# Designing a minibinder against a bacterial ABM domain-containing protein

Target sequence: MSTAAERKEQSEMTNFVLINPFEVPDEVGDDRFLEGWGRAADYMRSQRGFVGSRLHRAVSPDPRFRFVNVAEWASPQDFRAAVTSPEFRAMAAGTPPNHPALYEVVRVV

Starting binder: MEGLTVEERFEARLAELVGGAEDEEALEEAMREIYRFAREQGSPELEKKARWARQNKLGLLALMQEPQ

All structures and binding outcomes here come from computed predictions, and none has been measured.

## 1. K49R

With K49R in place, the binder is predicted to bind about as before. The swap keeps a positive charge in binder helix 3. Neither version docks convincingly, so there are no contacts to compare, and the starting design remains the current lead.

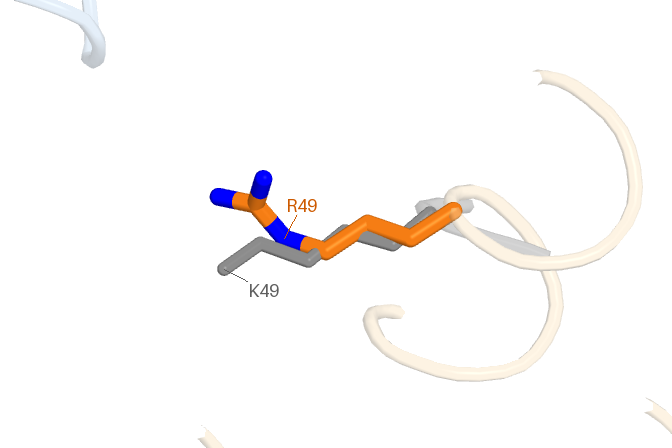
K49R, with the old side chain gray and the new one orange; target residues, blue in these close-ups, are too distant to appear. The close-ups each come from a single predicted structure, whose polar contacts are dashed; the text goes by what most predictions agree on, which may be fewer bonds.

## 2. L17T and E66S

Flag on L17T with E66S: predicted affinity gain. A credible pose emerges, in which binder loop residue Ser66 rests against the target's Arg80. Thr17, in binder helix 1, makes no consistent target contact, so any effect it has is probably indirect. Neither swap can be credited alone, and both enter the current lead.

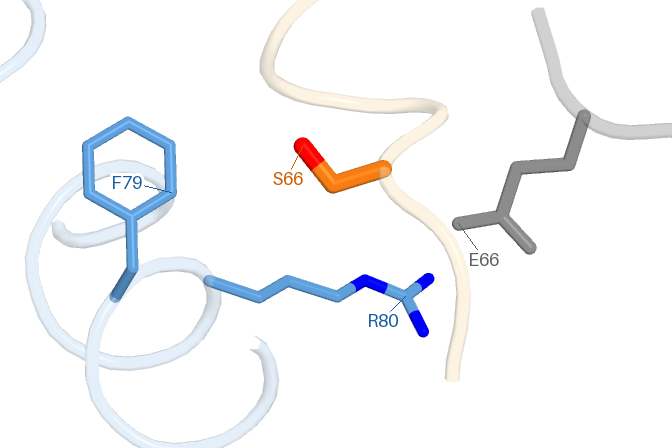
E66S near target Phe79 and Arg80, with the old binder laid onto the new pose.

## 3. A21E

For the A21E variant, predicted binding deteriorates. In the current lead, binder loop residue Ala21 hydrogen-bonds through its backbone to the target's Arg89. Glutamate might seem a natural partner for arginine, yet the variant has no reliable pose. The larger, charged side chain may disturb the loop. Ala21 stays.

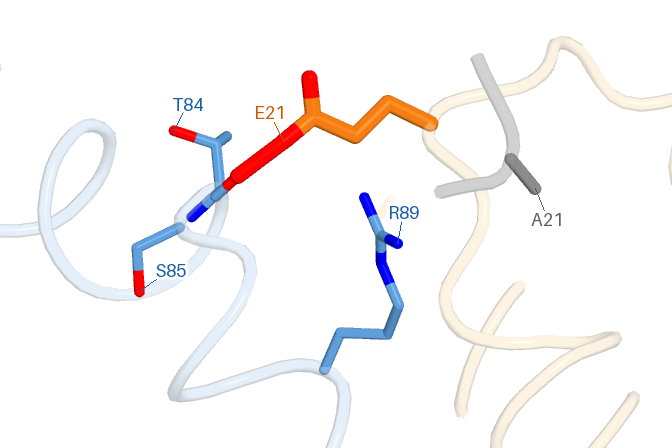
A21E beside target Thr84, Ser85 and Arg89.

## 4. N56Q

Our model suggests that N56Q severely hinders recognition of the target. Asn56, in binder helix 3, hydrogen-bonds to the target backbone at Ala92, Ala93, Thr95 and Asn98, and also to the Asn98 side chain. With glutamine, the pose becomes uncertain. Its extra methylene probably pushes the amide out of register with these partners, so Asn56 is retained.

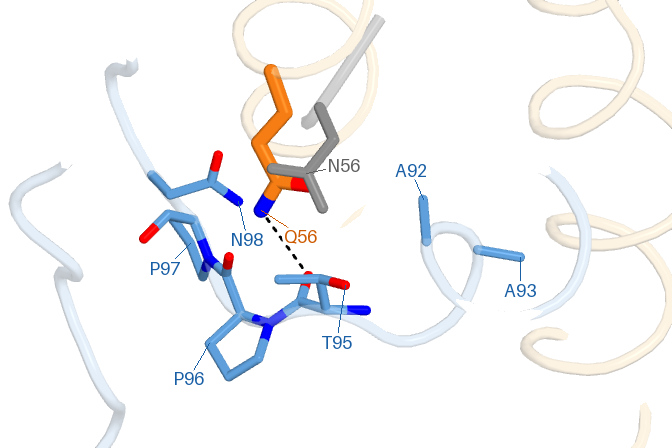
N56Q among target Ala92, Ala93, Thr95 and Asn98.

## 5. V18I and Q68Y

Once V18I and Q68Y are introduced, the binder is expected to bind more loosely. Val18, in binder helix 1, only grazes target Arg89 and Ala93, while the binder's terminal Gln68 brushes target Gln77 and Arg80. Both swaps add bulk, and the pose becomes unreliable. Such light contacts do not explain the loss. Neither swap is kept.

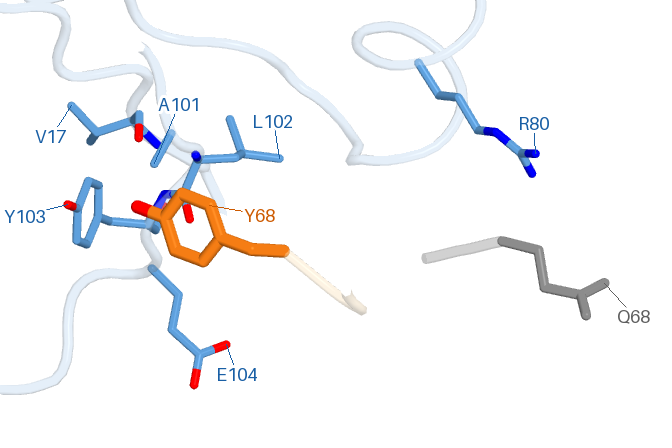
Q68Y near target Arg80, Ala101 and Tyr103, with the variant laid onto the earlier pose.

## 6. V18A, A21G, A53K and N56R

Flag on V18A, A21G, A53K and N56R: large predicted affinity loss. No convincing pose survives. Ala53, in binder helix 3, had sat against target Ala93 with a backbone-to-backbone hydrogen bond, leaving little apparent room for lysine. Arginine is also a poor geometric substitute for the binder's Asn56. Either could be responsible, as could the smaller residues at binder positions 18 and 21. All are dropped.

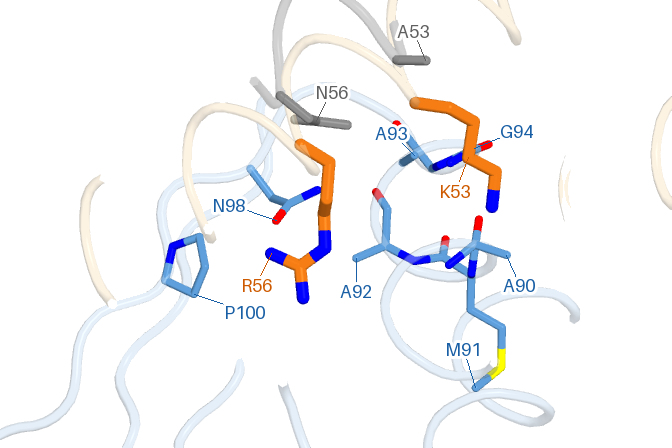
N56R and A53K near target Ala92, Ala93, Thr95 and Asn98, with the variant laid onto the earlier pose.

## 7. L14W, A21S, W52F and M64V

For the variant combining L14W, A21S, W52F and M64V, predicted binding deteriorates sharply. Trp52, in binder helix 3, had covered target Pro25, Val28, Thr95, Pro96 and Pro97, a largely nonpolar patch that phenylalanine may fill less well. The variant also shortens binder Met64, which lay against target Arg89, and enlarges binder Leu14 near target Ala93. Docking becomes uncertain, no single cause is isolated, and the current lead stands.

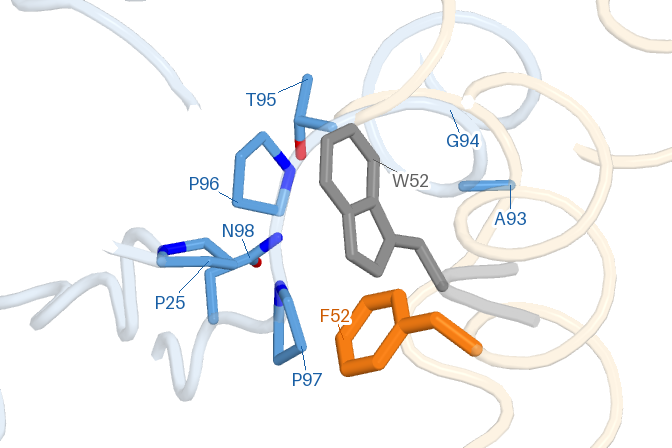
W52F near target Pro25, Thr95, Pro96 and Pro97, with the variant laid onto the earlier pose.

## 8. E22R, Q55F, L60A and M64Y

Our model suggests that E22R, Q55F, L60A and M64Y together greatly hinder recognition. In binder helix 3, Gln55 had touched target Pro97, Leu60 target Ala93, and Met64 target Arg89; the binder's Glu22 had no consistent partner. The variant lacks a dependable pose and is discarded. Trimming Leu60 could remove useful nonpolar surface, but the swaps cannot be judged separately here.

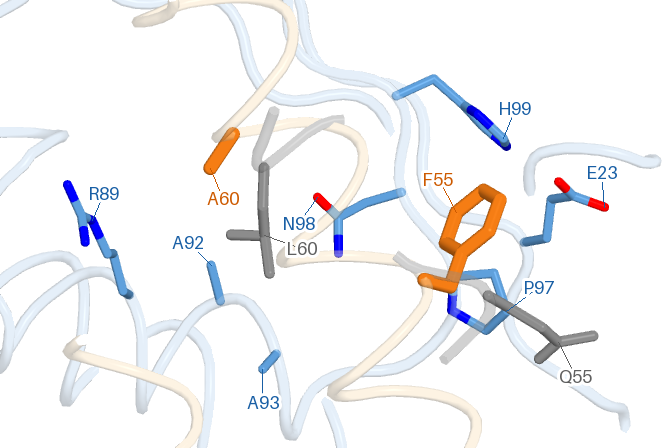
Q55F and L60A near target Arg89, Ala93, Pro97 and His99, with the variant laid onto the earlier pose.

## 9. Q55W

With Q55W in place, the binder is predicted to bind far more loosely. The binder's Gln55 rests on target Pro97, and aromatic rings often stack well on proline. Tryptophan nevertheless yields no trustworthy pose, perhaps because its fused rings are too large for this spot. The swap is dropped.

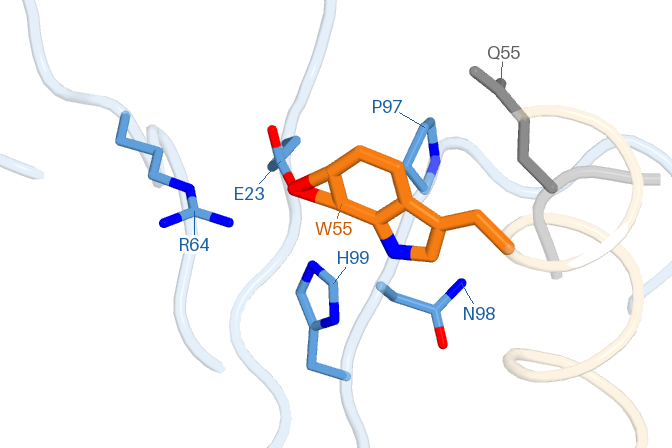
Q55W beside target Pro97, Asn98 and His99.

## 10. L14F, G19L, E22K and L63F

Flag on L14F, G19L, E22K and L63F: large predicted affinity loss. In binder helix 1, Leu14 and Gly19 had skimmed the target around Ala90, while Leu63 in helix 3 nestled against target Phe79, Val83 and Pro100. Enlarging them all may crowd the interface, and E22K reverses a binder loop charge as well. The pose becomes unreliable, and nothing carries forward.

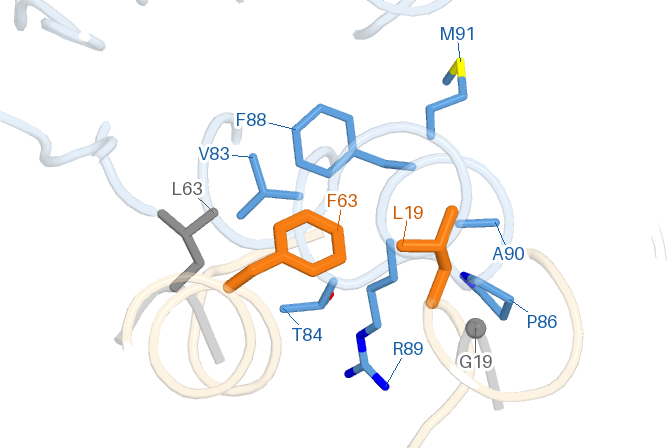
L63F and G19L near target Val83, Pro86, Arg89 and Ala90, with the variant laid onto the earlier pose.

## 11. L14V, K49N, W52M and M64Y

For the variant carrying L14V, K49N, W52M and M64Y, predicted binding falls steeply. Binder Leu14 and Lys49 had only brushed target Ala93 and Gly94, whereas Trp52 packed broadly and Met64 met target Arg89. Replacing the flat indole with flexible methionine is a plausible, unproven reason that no clear pose remains. The current lead is unchanged.

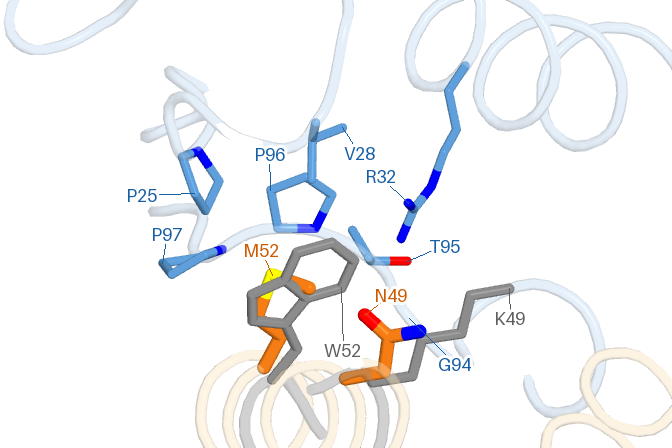
W52M and K49N near target Pro25, Val28, Gly94 and Pro97.

## 12. W52H and Q55R

Our model suggests that W52H with Q55R hinders recognition. Both binder positions had rested on target Pro97, and the variant does not dock reliably. A smaller, more polar ring and a new charge may suit this proline-rich surface poorly. Neither swap is kept.

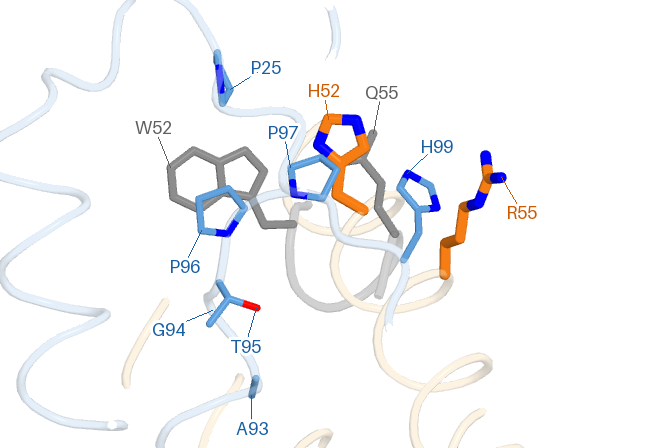
W52H and Q55R near target Pro25, Pro96, Pro97 and His99.

## 13. Q55F

Once Q55F is made alone, the binder is expected to bind more tightly. Phe55 keeps the contact with target Pro97 and also reaches target His99. A single ring seems to fit where tryptophan did not, and the loss in variant 8 probably involved the accompanying swaps.

Elsewhere, binder Asn56 gains a hydrogen bond to the target's Pro96 backbone, Glu11 meets target Ala93, and Trp52 trades target Val28 for Gly94. The backbone hydrogen bonds of binder Ala21 and Ala53 disappear. This variant becomes the current lead.

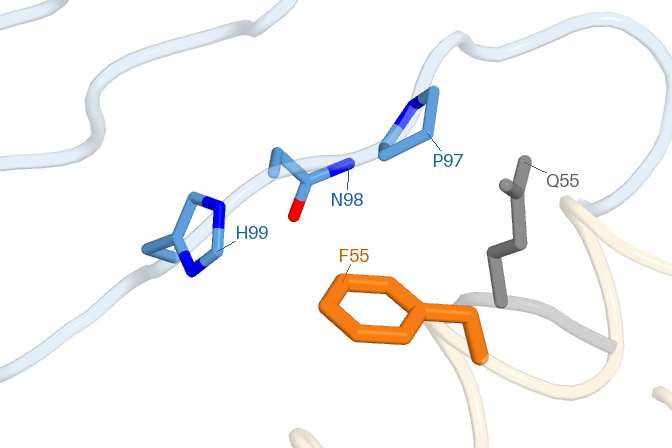
Q55F beside target Pro97, Asn98 and His99.

## 14. F55L and L60Y

Flag on F55L with L60Y: large predicted affinity loss. Binder Leu55 only grazes target Pro97 and His99. Binder Tyr60 keeps leucine's contact with target Phe88 and adds Val83 and Pro100, but binder Asn56 loses its bond to the target's Asn98 side chain, and Trp52 leaves target Gly94. The extra packing at position 60 apparently cannot offset these losses, and may contribute to them. Both swaps are dropped.

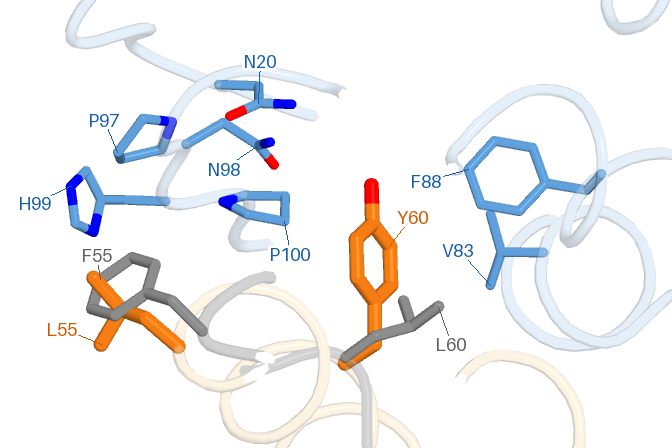
L60Y and F55L near target Val83, Phe88, Pro97, His99 and Pro100.

## 15. L63F

For the L63F variant, predicted binding deteriorates sharply. Binder Leu63 lies against target Phe79, Pro100 and Ala101, and phenylalanine leaves no credible pose. This nonpolar site probably cannot accommodate the rigid ring, which may also have hurt variant 10. Leu63 stays.

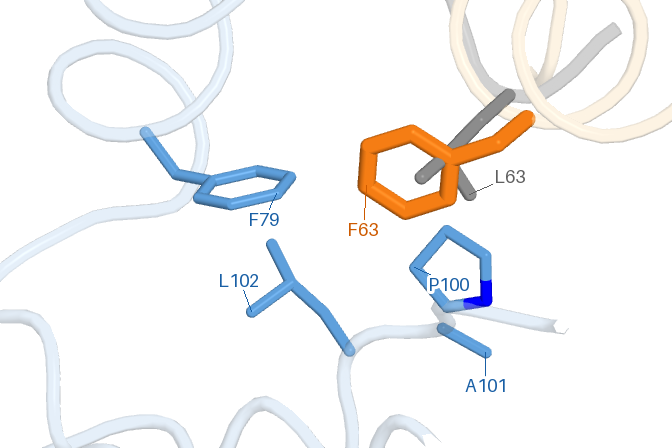
L63F beside target Phe79, Pro100, Ala101 and Leu102.

## 16. E47V, K49R, A53G and K57M

Our model suggests that E47V, K49R, A53G and K57M together greatly enhance recognition. All lie in binder helix 3, and the pose shifts. Met57 packs against target Arg89, where lysine had no consistent contact; an uncharged chain plausibly sits better along an arginine. Gly53 lightly touches target Ala93 and may allow a closer approach. Lys49 had been near the like-charged target Arg32, whereas Arg49 has no regular partner. Position 47 makes no steady contact before or after.

Binder Val18 now packs on target Ala93 as Glu11 leaves it, Trp52 returns from target Gly94 to Val28, and Leu63 loses target Pro100. Binder Glu45 comes close to the like-charged target Glu27. The swaps share the credit, and all enter the current lead.

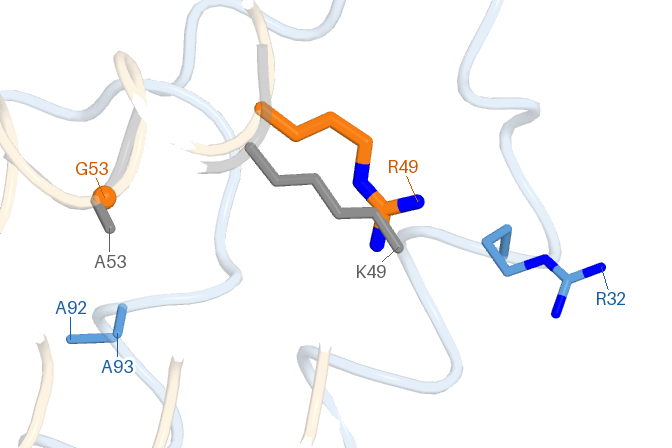
K49R and A53G near target Arg32, Ala92 and Ala93.

## 17. S66E

With S66E in place, the binder is predicted to bind much as before. Binder Ser66 only brushes target Arg80, whereas Glu66 and nearby Met64 form backbone hydrogen bonds to it. These bring no clear benefit, and the reversal suggests that serine is not essential in this background. The current lead keeps Ser66.

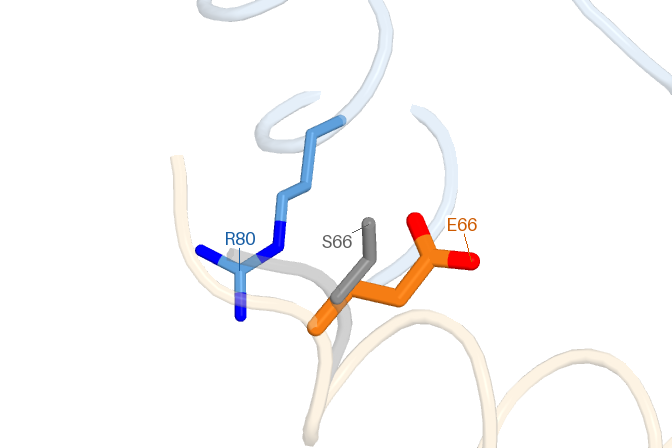
S66E beside target Arg80.

## 18. R9Q

Flag on R9Q: predicted affinity essentially unchanged. Neither residue at this position in binder helix 1 consistently touches the target, which probably explains why removing the charge matters little. Arg9 is retained.

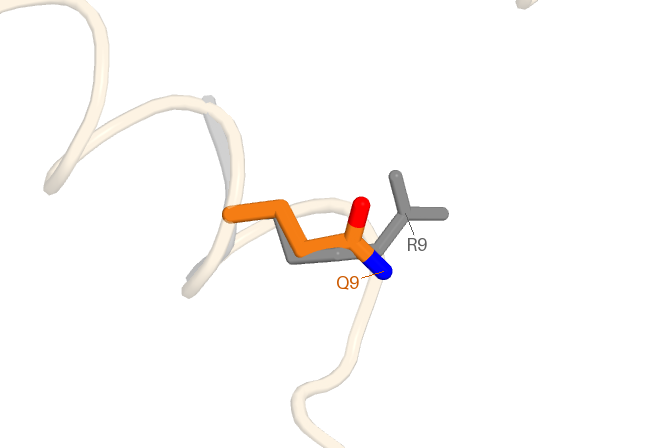
R9Q, with no target residue close enough to be drawn.

## 19. G42D

For the G42D variant, binding probably persists about unchanged. This binder loop position has no regular target contact as glycine or aspartate, and the swap is not carried forward.

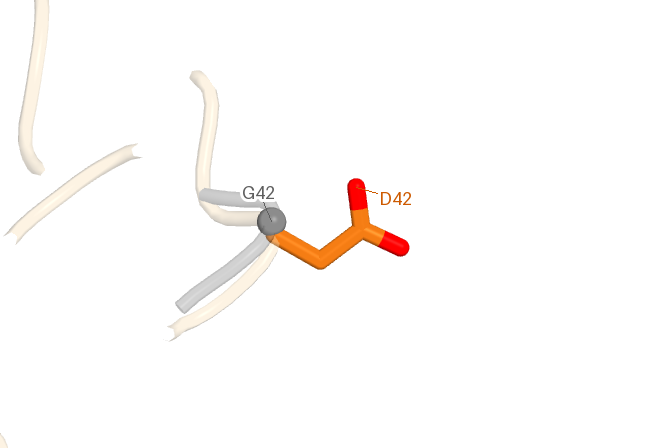
G42D, with no target residue near enough to appear.

## The best design

Variant 16 is the best overall, with a confidently modelled interface and far better predicted binding than the start. It carries L17T, E47V, K49R, A53G, Q55F, K57M and E66S.

Final binder: MEGLTVEERFEARLAETVGGAEDEEALEEAMREIYRFAREQGSPELVKRARWGRFNMLGLLALMQSPQ

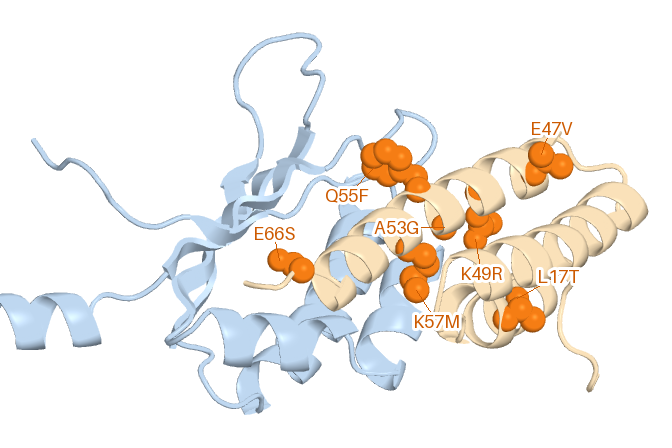
The final complex, with the target pale blue, the binder pale orange and side chains that differ from the start shown as orange spheres.

## What this target wants from a binder

The predictions favor an interface carried by binder helix 3. Position 56 wants asparagine, which hydrogen-bonds to the target backbone at Ala92, Thr95, Pro96 and Asn98, and to the Asn98 side chain. Beside it, Trp52 covers target Pro25, Val28, Pro96 and Pro97, while Phe55 lies on target Pro97 and His99. Every variant replacing Trp52 fares worse, although each includes other swaps.

Farther along, the models favor aliphatic side chains: binder Met57 on target Arg89, Leu60 on target Val83, Phe88 and Arg89, Leu63 on target Phe79, and Met64 on target Thr84. Binder Leu14, Ala15 and Val18 add packing on target Ala90 and Ala93, and a small residue seems to suit position 53.

At the edges, modelled salt bridges join binder Glu22 to target Arg89 and binder Lys48 to target Glu27, though neither is tested alone. Backbone hydrogen bonds link binder Gly19 to target Arg89, and binder Leu63 and Gln68 to target Arg80.

Above all, the predictions argue against oversizing side chains at close contacts: glutamine at 56, tryptophan at 55 and phenylalanine at 63 each cause a large computed loss, and glutamate at 21 a more moderate one. The swaps tried alone at positions 9, 42 and 66 make little predicted difference.